Biochemist: This site on a glutathione S-transferase from Pseudomonadota mixes exposed aromatic and aliphatic side chains with charged ones, so a binder must cover greasy surface without stranding polar groups.

The target is: MTQQPVITTFGWVPEFARGLVRDMRPRWAFEEVGQPYAVDYIDIPFSKTPPHRAFQPFGQVPTYRDDEGEIFESGAIVLHIAARAGKLIPADTAGRMKAIQWLISALNTVEPRVMALLINDVFEADQSWSQDRRPTVLETLDSGLTDLAAALGDKTWLDGDIFTVGDLMMVSVLGGLRNTGVLDRHPGIAAYVQRGEARPAHRKAMADHLAALQATAA

The starting minibinder, 92 residues long, is: GSRRRLRRLFRRHRHYGDEYAFQWELFMELADLLEELQEQLREAIENGADPEEIRRLQRQLREVMRALFYLIFGGDFEDIDVEEVIRRIRRQ

Co-folded model of the target and the binder:
Amino acid sequence: MTQQPVITTFGWVPEFARGLVRDMRPRWAFEEVGQPYAVDYIDIPFSKTPPHRAFQPFGQVPTYRDDEGEIFESGAIVLHIAARAGKLIPADTAGRMKAIQWLISALNTVEPRVMALLINDVFEADQSWSQDRRPTVLETLDSGLTDLAAALGDKTWLDGDIFTVGDLMMVSVLGGLRNTGVLDRHPGIAAYVQRGEARPAHRKAMADHLAALQATAA
Amino acid sequence: GSRRRLRRLFRRHRHYGDEYAFQWELFMELADLLEELQEQLREAIENGADPEEIRRLQRQLREVMRALFYLIFGGDFEDIDVEEVIRRIRRQ
């Protein structure tokens, strides 16, 4: 018997958070590999409860389950989806190591700098420290994007001609900058993000993500 | 409309206890307050309200958004005084 994999995510978020919830990452991975999946919707208060924390101890989404078990962390979920399908990860050891390196870099190096800017400019913009802190936040982010652009160079994807889980995660993280103006200073990164987001799988996953968050009009 | 799914999810999960039910009620009030502030700000701008009133509404809206953002991205109700945020804004 083969059960569809299931991800757990929020059934509602306020409008400012639509497109930012990280269930987009596994949704995109499923579409890239052609794996049908189901979604189990929870509310935000439920994510803080012991039943949910038994699977995600930090009270977050997404989580993932299939016939082999249950995991959390969007990077681990994306890796698992790709590995099960035999797609998005090169088969050779060197290629696999590089794809994982980029996925971890997206989450560990790039995403913290993206989130620092969003927190500073959106949620703390009225605080006195926001203006004082902003130049350092931007400098750290811009420095990282300059380094990333140099590493990307003229390549289509981070590891060359093949789109991998590294690109999936990096594009997902960089998408948080879309409405900030930052990508205007980094045209190579802007083009890279647009290239990833133009993939049919990304368009399908994003449409489903947003429709689910907007589909309660009935 | 968008909140019908929230109420359906609550009905599905309400058996998980009084703490969840209380936090759910706070969350619903916070979400209601967000919508109320957005509408008040829209009306204030359309009616040409005093700039100080518009700035006050913007600050209140940001405070509610900050609380919701924290909860969405892993914060806990114990780490945010959601009741105090709601109480302070409702008194104005």
């Amino acid at each position: 018997m083969t059960q569809q994999p299931v991800i757990t995510t929020f059934g509602w978020v306020p409008e400012f958070a639509r497109g930012l919830v990280r269930d987009m990452r596994p949704r995109w991975a499923f579409e890239e590999v052609g794996q049908p999946y189901a979604v189990d919707y929870i509310d935000i208060p439920f994510s803080k409860t012991p039943p949910h924390r038994a699977f995600q101890p930090f009270g977050q989404v997404p989580t993932y389950r299939d016939d082999e078990g249950e995991i959390f962390e969007s990077g681990a979920i994306v890796l698992h989806i790709a590995a099960r399908a035999g797609k998005l990860i090169p088969a050779d050891t060197a290629g696999r190591m590089k794809a994982i390196q980029w996925l971890i870099s997206a989450l560990n190096t790039v995403e913290p700098r993206v989130m620092a800017l969003l927190i500073n400019d959106v949620f703390e913009a009225d605080q006195s420290w926001s203006q004082d802190r902003r130049p350092t936040v931007l400098e750290t982010l811009d420095s990282g994007l300059t380094d990333l652009a140099a590493a990307l160079g003229d390549k289509t994807w981070l590891d060359g001609d093949i789109f991998t889980v590294g690109d999936l995660m990096m594009v997902s993280v960089l998408g948080g900058l879309r409405n900030t103006g930052v990508l205007d200073r980094h045209p190579g990164i802007a083009a890279y993000v647009q290239r990833g987001e133009a993939r049919p799988a990304h368009r399908k996953a994003m449409a489903d993500h947003l429709a689910a968050l907007q589909a309660t009009a009935a | 409309g968008s909140r019908r799914r929230l109420r359906r999810l609550f009905r599905r999960h309400r058996h998980y206890g009084d703490e969840y039910a209380f936090q759910w009620e706070l969350f619903m009030e916070l979400a209601d307050l967000l919508e109320e502030l957005q509408e008040q700000l829209r009306e204030a701008i359309e009616n040409g309200a005093d700039p100080e009133e518009i700035r006050r509404l913007q600050r209140q809206l940001r405070e509610v958004m900050r609380a919701l953002f924290y909860l969405i991205f892993g914060g806990d109700f114990e780490d945010i005084d959601v009741e105090e945020v709601i109480r302070r804004i409702r008194r104005q």

Structural biologist: Every structure and binding outcome here is computed; nothing is measured.

Biochemist: With the start as the baseline, true or false: the binder substitutions p.Phe73Gln/p.Phe77Glu would boost affinity.

Structural biologist: False; predicted affinity stays level. In helix 3, Gln73 trades phenylalanine's packing against target Leu20 and Arg22 for a hydrogen bond to Arg22. In the following loop, Glu77 gives up target Pro45 and Lys48. Gains and losses may cancel.

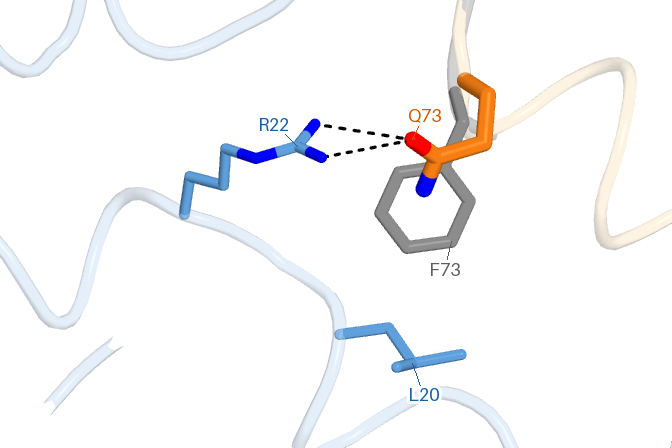
p.Phe73Gln near target Leu20 and Arg22, with the old side chain gray, the new orange and the target blue. Only one of the repeated predictions is pictured each time, with dashes for its possible hydrogen bonds; some don't hold up in repeat predictions, and the text doesn't count them.

Biochemist: Would p.Ser2Ile/p.His13Phe bind less well than the baseline?

Structural biologist: No, about as well, by prediction. Near the N-terminus, Ile2 rests against target Trp12 but loses serine's hydrogen bonds to Trp12 and Thr216. In helix 1, Phe13 covers target Ile42 and Phe46, as histidine does.

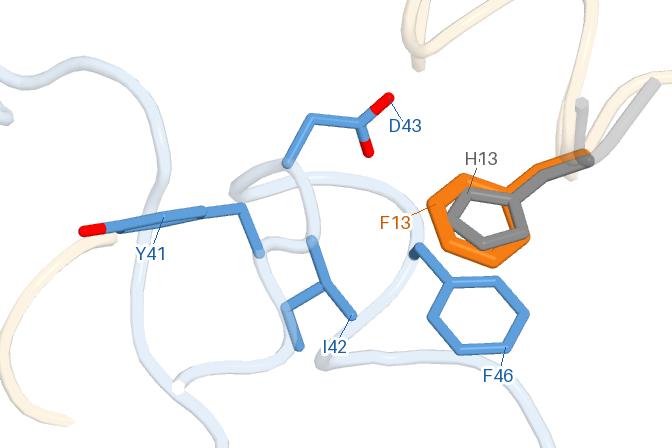
p.His13Phe with target Tyr41, Ile42, Asp43 and Phe46.

Biochemist: Quick check on p.Arg4Thr/p.Phe77Leu: gain, loss or wash?

Structural biologist: A predicted wash. Binder Arg4 only grazes the target's tail, so threonine has little to lose. Leu77 leaves target Pro45 and Lys48 and merely brushes Ile119.

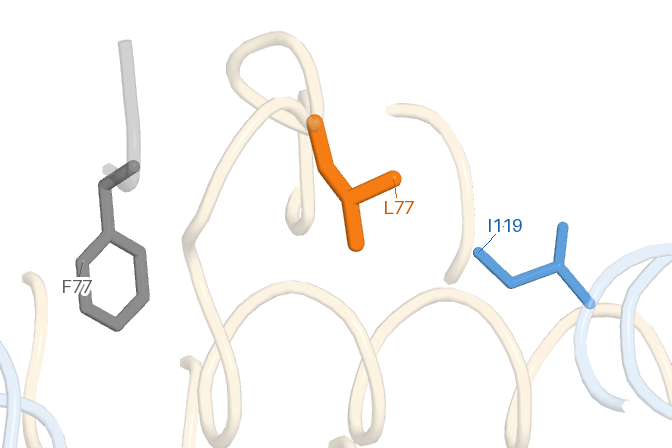
p.Phe77Leu near target Ile119, with the old binder laid onto the new pose.

Biochemist: Does p.Arg4Lys/p.Phe77Leu strengthen binding?

Structural biologist: No, modelled binding stays about the same. Lys4 finds no lasting partner, while Leu77 this time keeps target Pro45 and Lys48. Similar outcomes with and without that packing suggest it contributes little.

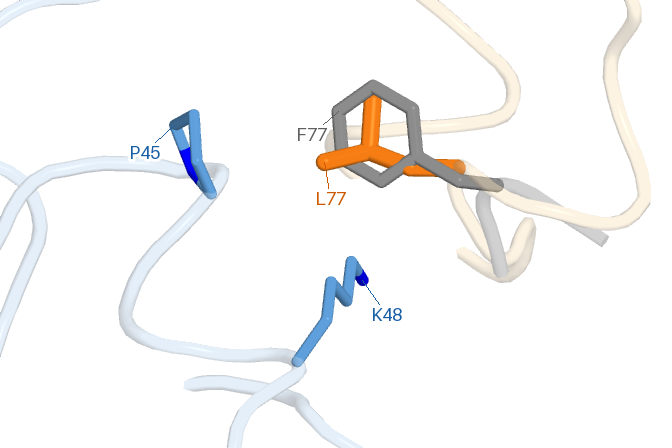
p.Phe77Leu with target Pro45 and Lys48.

Biochemist: Does p.Tyr16Phe represent an improvement?

Structural biologist: No; predicted binding is neither better nor worse. Either ring, projecting from helix 1, lies against target Phe46 and Pro51, so the hydroxyl seems dispensable.

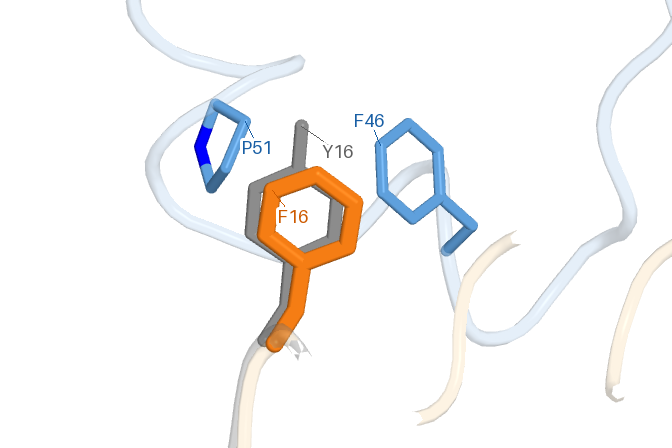
p.Tyr16Phe with target Phe46 and Pro51.

Biochemist: True or false: p.His13Phe/p.Leu68Phe would boost affinity.

Structural biologist: True, predicted affinity goes up, and this design becomes the baseline. Phe13 retains target Ile42 and Phe46. In helix 3, Phe68 keeps leucine's contacts with target Pro14 and Phe16 and also reaches Trp12. The larger ring plausibly fills that hydrophobic patch better, though neither substitution is tested alone.

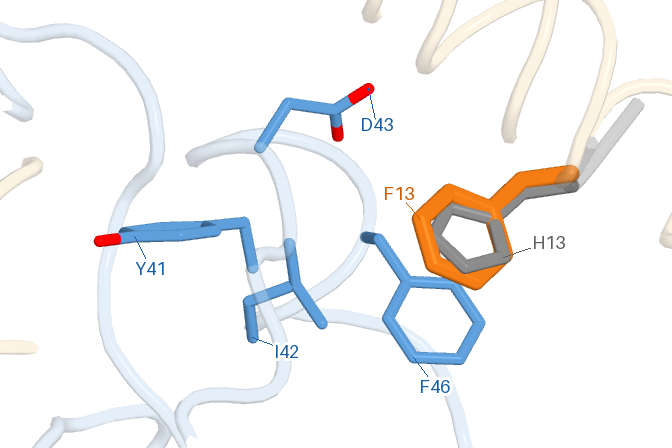
p.His13Phe with target Tyr41, Ile42, Asp43 and Phe46.

Biochemist: Would p.Phe13Tyr/p.Phe68Leu bind less well than the baseline?

Structural biologist: Yes, less well in the prediction, so both phenylalanines stay. Tyr13 keeps its packing and hydrogen-bonds to the backbone of target Tyr41, but binder Arg12 loses its own bond there. Leu68 no longer reaches target Trp12. Either change could be responsible.

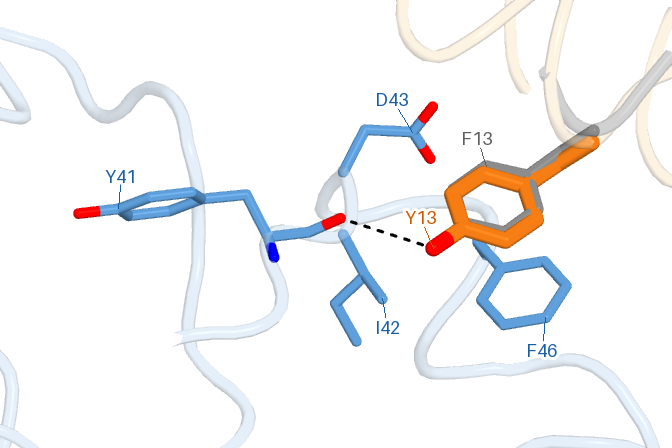
p.Phe13Tyr with target Tyr41, Ile42, Asp43 and Phe46.

Biochemist: And p.Tyr20Val/p.Ile72Tyr: gain, loss or wash?

Structural biologist: A large predicted loss, with no reliable bound arrangement. In the baseline, Tyr20 of helix 2 hydrogen-bonds to target Asp43 and lies across Pro45, Phe46 and Thr49, while Ile72 of helix 3 meets target Val13. Valine lacks the ring and hydroxyl, and tyrosine may be too bulky at 72, but I cannot apportion the blame.

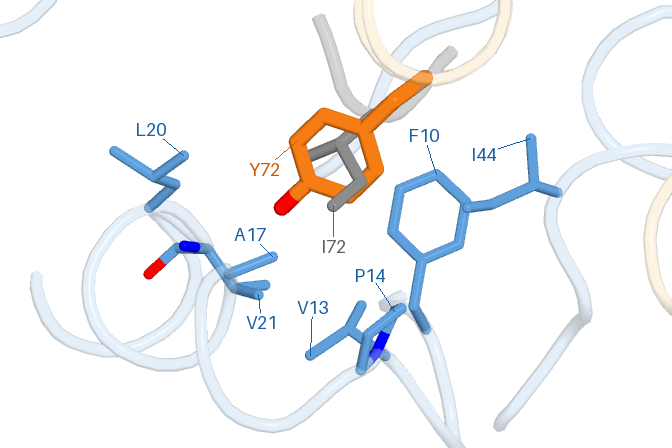
p.Ile72Tyr with nearby target residues, including Phe10, Val13, Pro14 and Ile44.

Biochemist: Does p.Arg62Ser strengthen binding?

Structural biologist: No, computed binding hardly moves. Arg62, in helix 3, lies against target Ala125 and Asp126. Serine instead hydrogen-bonds to Asp126 and the Val122 backbone, apparently a fair exchange.

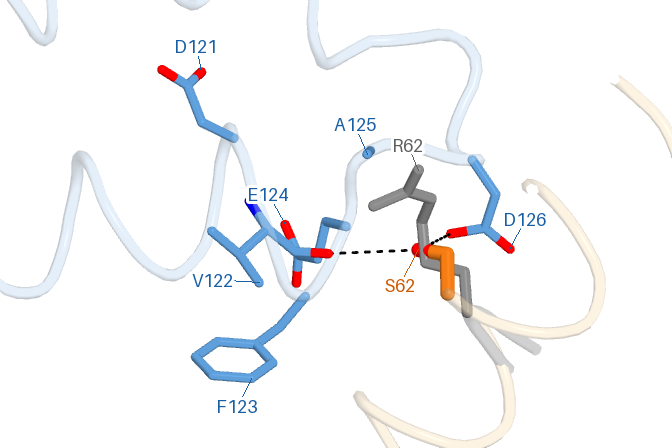
p.Arg62Ser beside target residues Asp121 through Asp126.

Biochemist: Is p.Phe73Glu an improvement?

Structural biologist: Yes, a predicted improvement, and the new baseline. Glu73 gives up packing against target Leu20, Arg22 and Met115 to form a salt bridge with Arg22, keeping the backbone hydrogen bond to Gln60. Binder Phe69 picks up target Leu20, and binder Tyr70 bonds to target Glu124. Charge pairing probably helps; neutral glutamine brings no gain earlier, although it comes with another substitution.

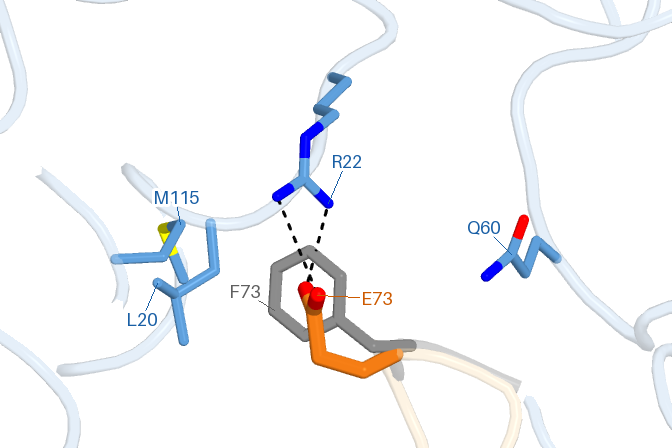
p.Phe73Glu with target Leu20, Arg22, Gln60 and Met115.

Biochemist: True or false: p.Arg62Lys/p.Gly74Ala would boost affinity.

Structural biologist: False; predicted affinity goes down, and the baseline stands. Lys62 retains target Asp126 but loses the Val122 backbone bond and the packing against Phe123 and Ala125. Gly74, just past helix 3, skims target Lys48, Arg53 and Phe58 through Gln60; alanine brushes only Phe58 and Gln60. This pair cannot separate the two effects.

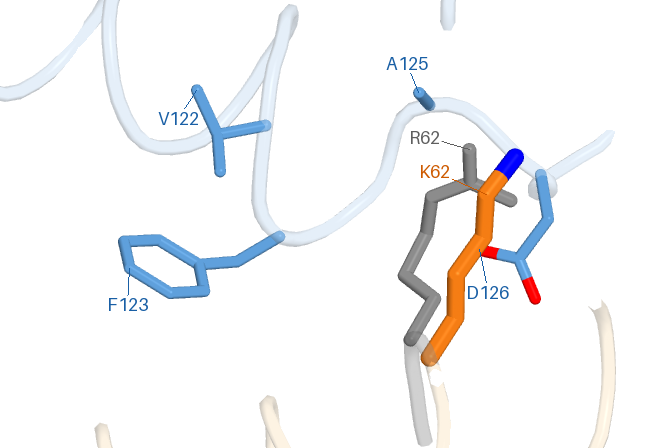
p.Arg62Lys with target Val122, Phe123, Ala125 and Asp126.

Biochemist: Would p.Arg5Val/p.Arg62Ser bind less well than the baseline?

Structural biologist: No, it is expected to bind about as well. In helix 1, Val5 keeps target Gly11 and exchanges Tyr41 and a hydrogen bond to the Ala212 backbone for packing against Trp12 and Thr216. Ser62 again bonds to target Asp126. Neither arginine looks essential.

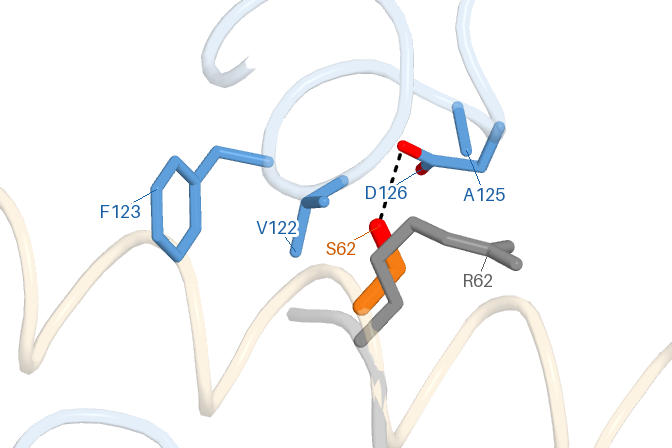
p.Arg62Ser with target Val122, Phe123, Ala125 and Asp126.

Biochemist: What about p.Met65Lys: gain, loss or wash?

Structural biologist: A wash, as modelled. Met65, in helix 3, touches target Phe16; lysine touches both Phe16 and Phe123. Its long hydrocarbon stem can presumably stand in for methionine.

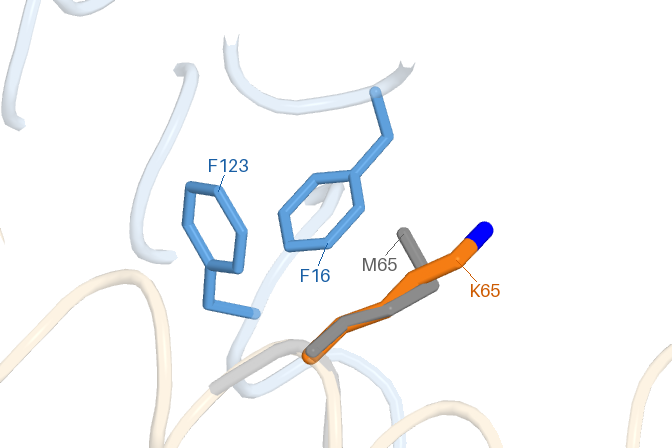
p.Met65Lys with target Phe16 and Phe123.

Biochemist: Does p.Gly74Met strengthen binding?

Structural biologist: No, predicted binding gets weaker, so glycine stays. Met74 brushes only target Gln60, and binder Phe77 loses target Ile44, as it does in the alanine design. Such light contacts explain little, but the loop may need glycine's small size or backbone freedom.

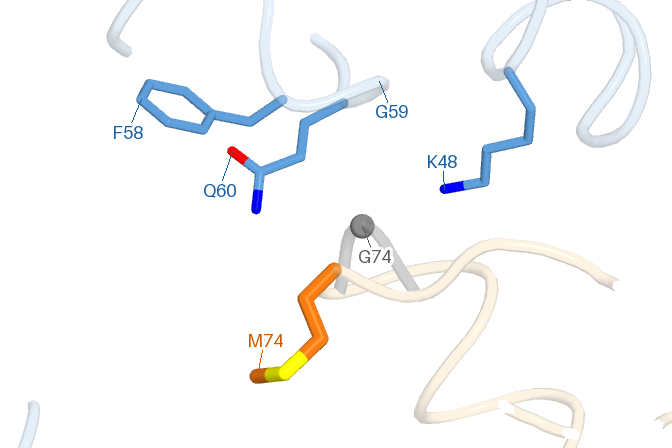
p.Gly74Met with target Lys48, Phe58, Gly59 and Gln60.

Biochemist: Does p.Arg4Asn/p.Ala31Val improve on the baseline?

Structural biologist: No; the prediction is neither better nor worse. Neither residue at binder position 4 holds on to the target. In helix 2, Val31 meets target Trp12 just as alanine does, so the extra bulk finds no new partner.

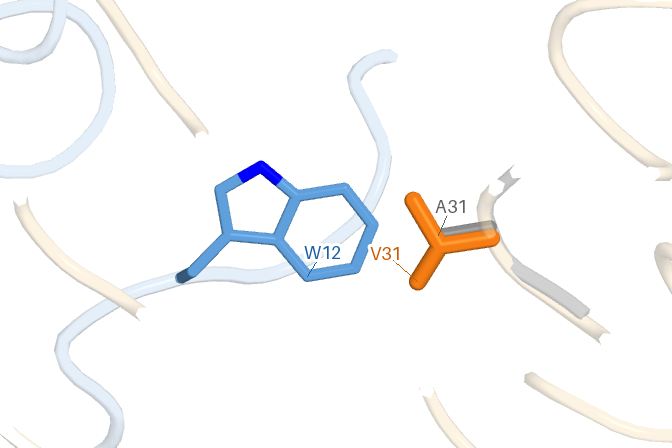
p.Ala31Val with target Trp12.

Biochemist: True or false: p.Arg62Ser alone would boost the affinity of this baseline.

Structural biologist: False; predicted affinity stays level. Serine hydrogen-bonds to target Asp126 while giving up arginine's contacts with Val122, Phe123 and Ala125. That tolerance hints that the earlier p.Arg62Lys/p.Gly74Ala loss owes more to position 74.

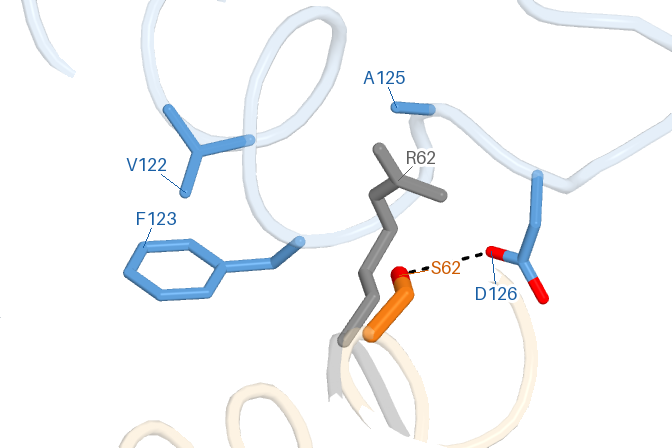
p.Arg62Ser with target Val122, Phe123, Ala125 and Asp126.

Biochemist: Which design is best overall?

Structural biologist: The one carrying p.His13Phe/p.Leu68Phe/p.Phe73Glu, predicted to bind far better than the start, with a confidently modelled interface.

Its sequence is: GSRRRLRRLFRRFRHYGDEYAFQWELFMELADLLEELQEQLREAIENGADPEEIRRLQRQLREVMRAFFYLIEGGDFEDIDVEEVIRRIRRQ

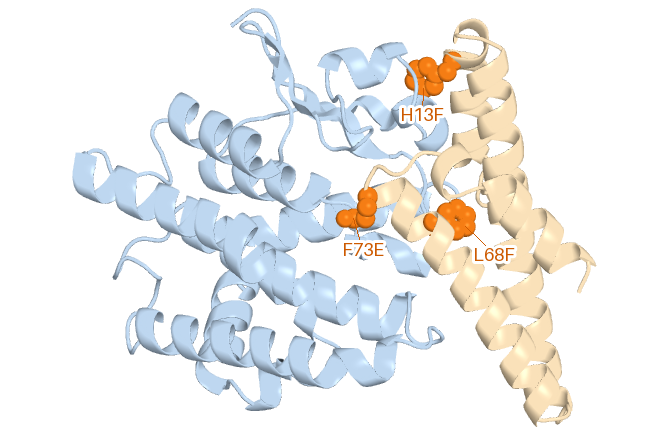
The final complex, with the target pale blue, the binder pale orange and side chains that differ from the start as orange spheres.

Biochemist: So what does this target want from a binder?

Structural biologist: The predictions favor broad hydrophobic coverage with well-placed charges. Binder aromatics at 13, 16, 20 and 27 cover the target's stretch from Ile42 to Pro51, with Tyr20 also bonding to Asp43. Binder Phe68 spans target Trp12, Pro14 and Phe16; binder Phe69 meets target Leu20, Met115, Ile119 and Phe123; and binder Ile72 sits against target Phe10 and Val13. Glutamate is favored at 73, opposite target Arg22, while binder Arg12 and Arg66 pair with target Asp40 and Asp126, though those arginines are never varied.

Binder positions 4, 5, 31, 62, 65 and 77 tolerate the replacements tried, apart from the unresolved Lys62. The predictions argue against adding a side chain at Gly74, against combining Tyr13 with Leu68, and most strongly against shrinking Tyr20 while enlarging Ile72.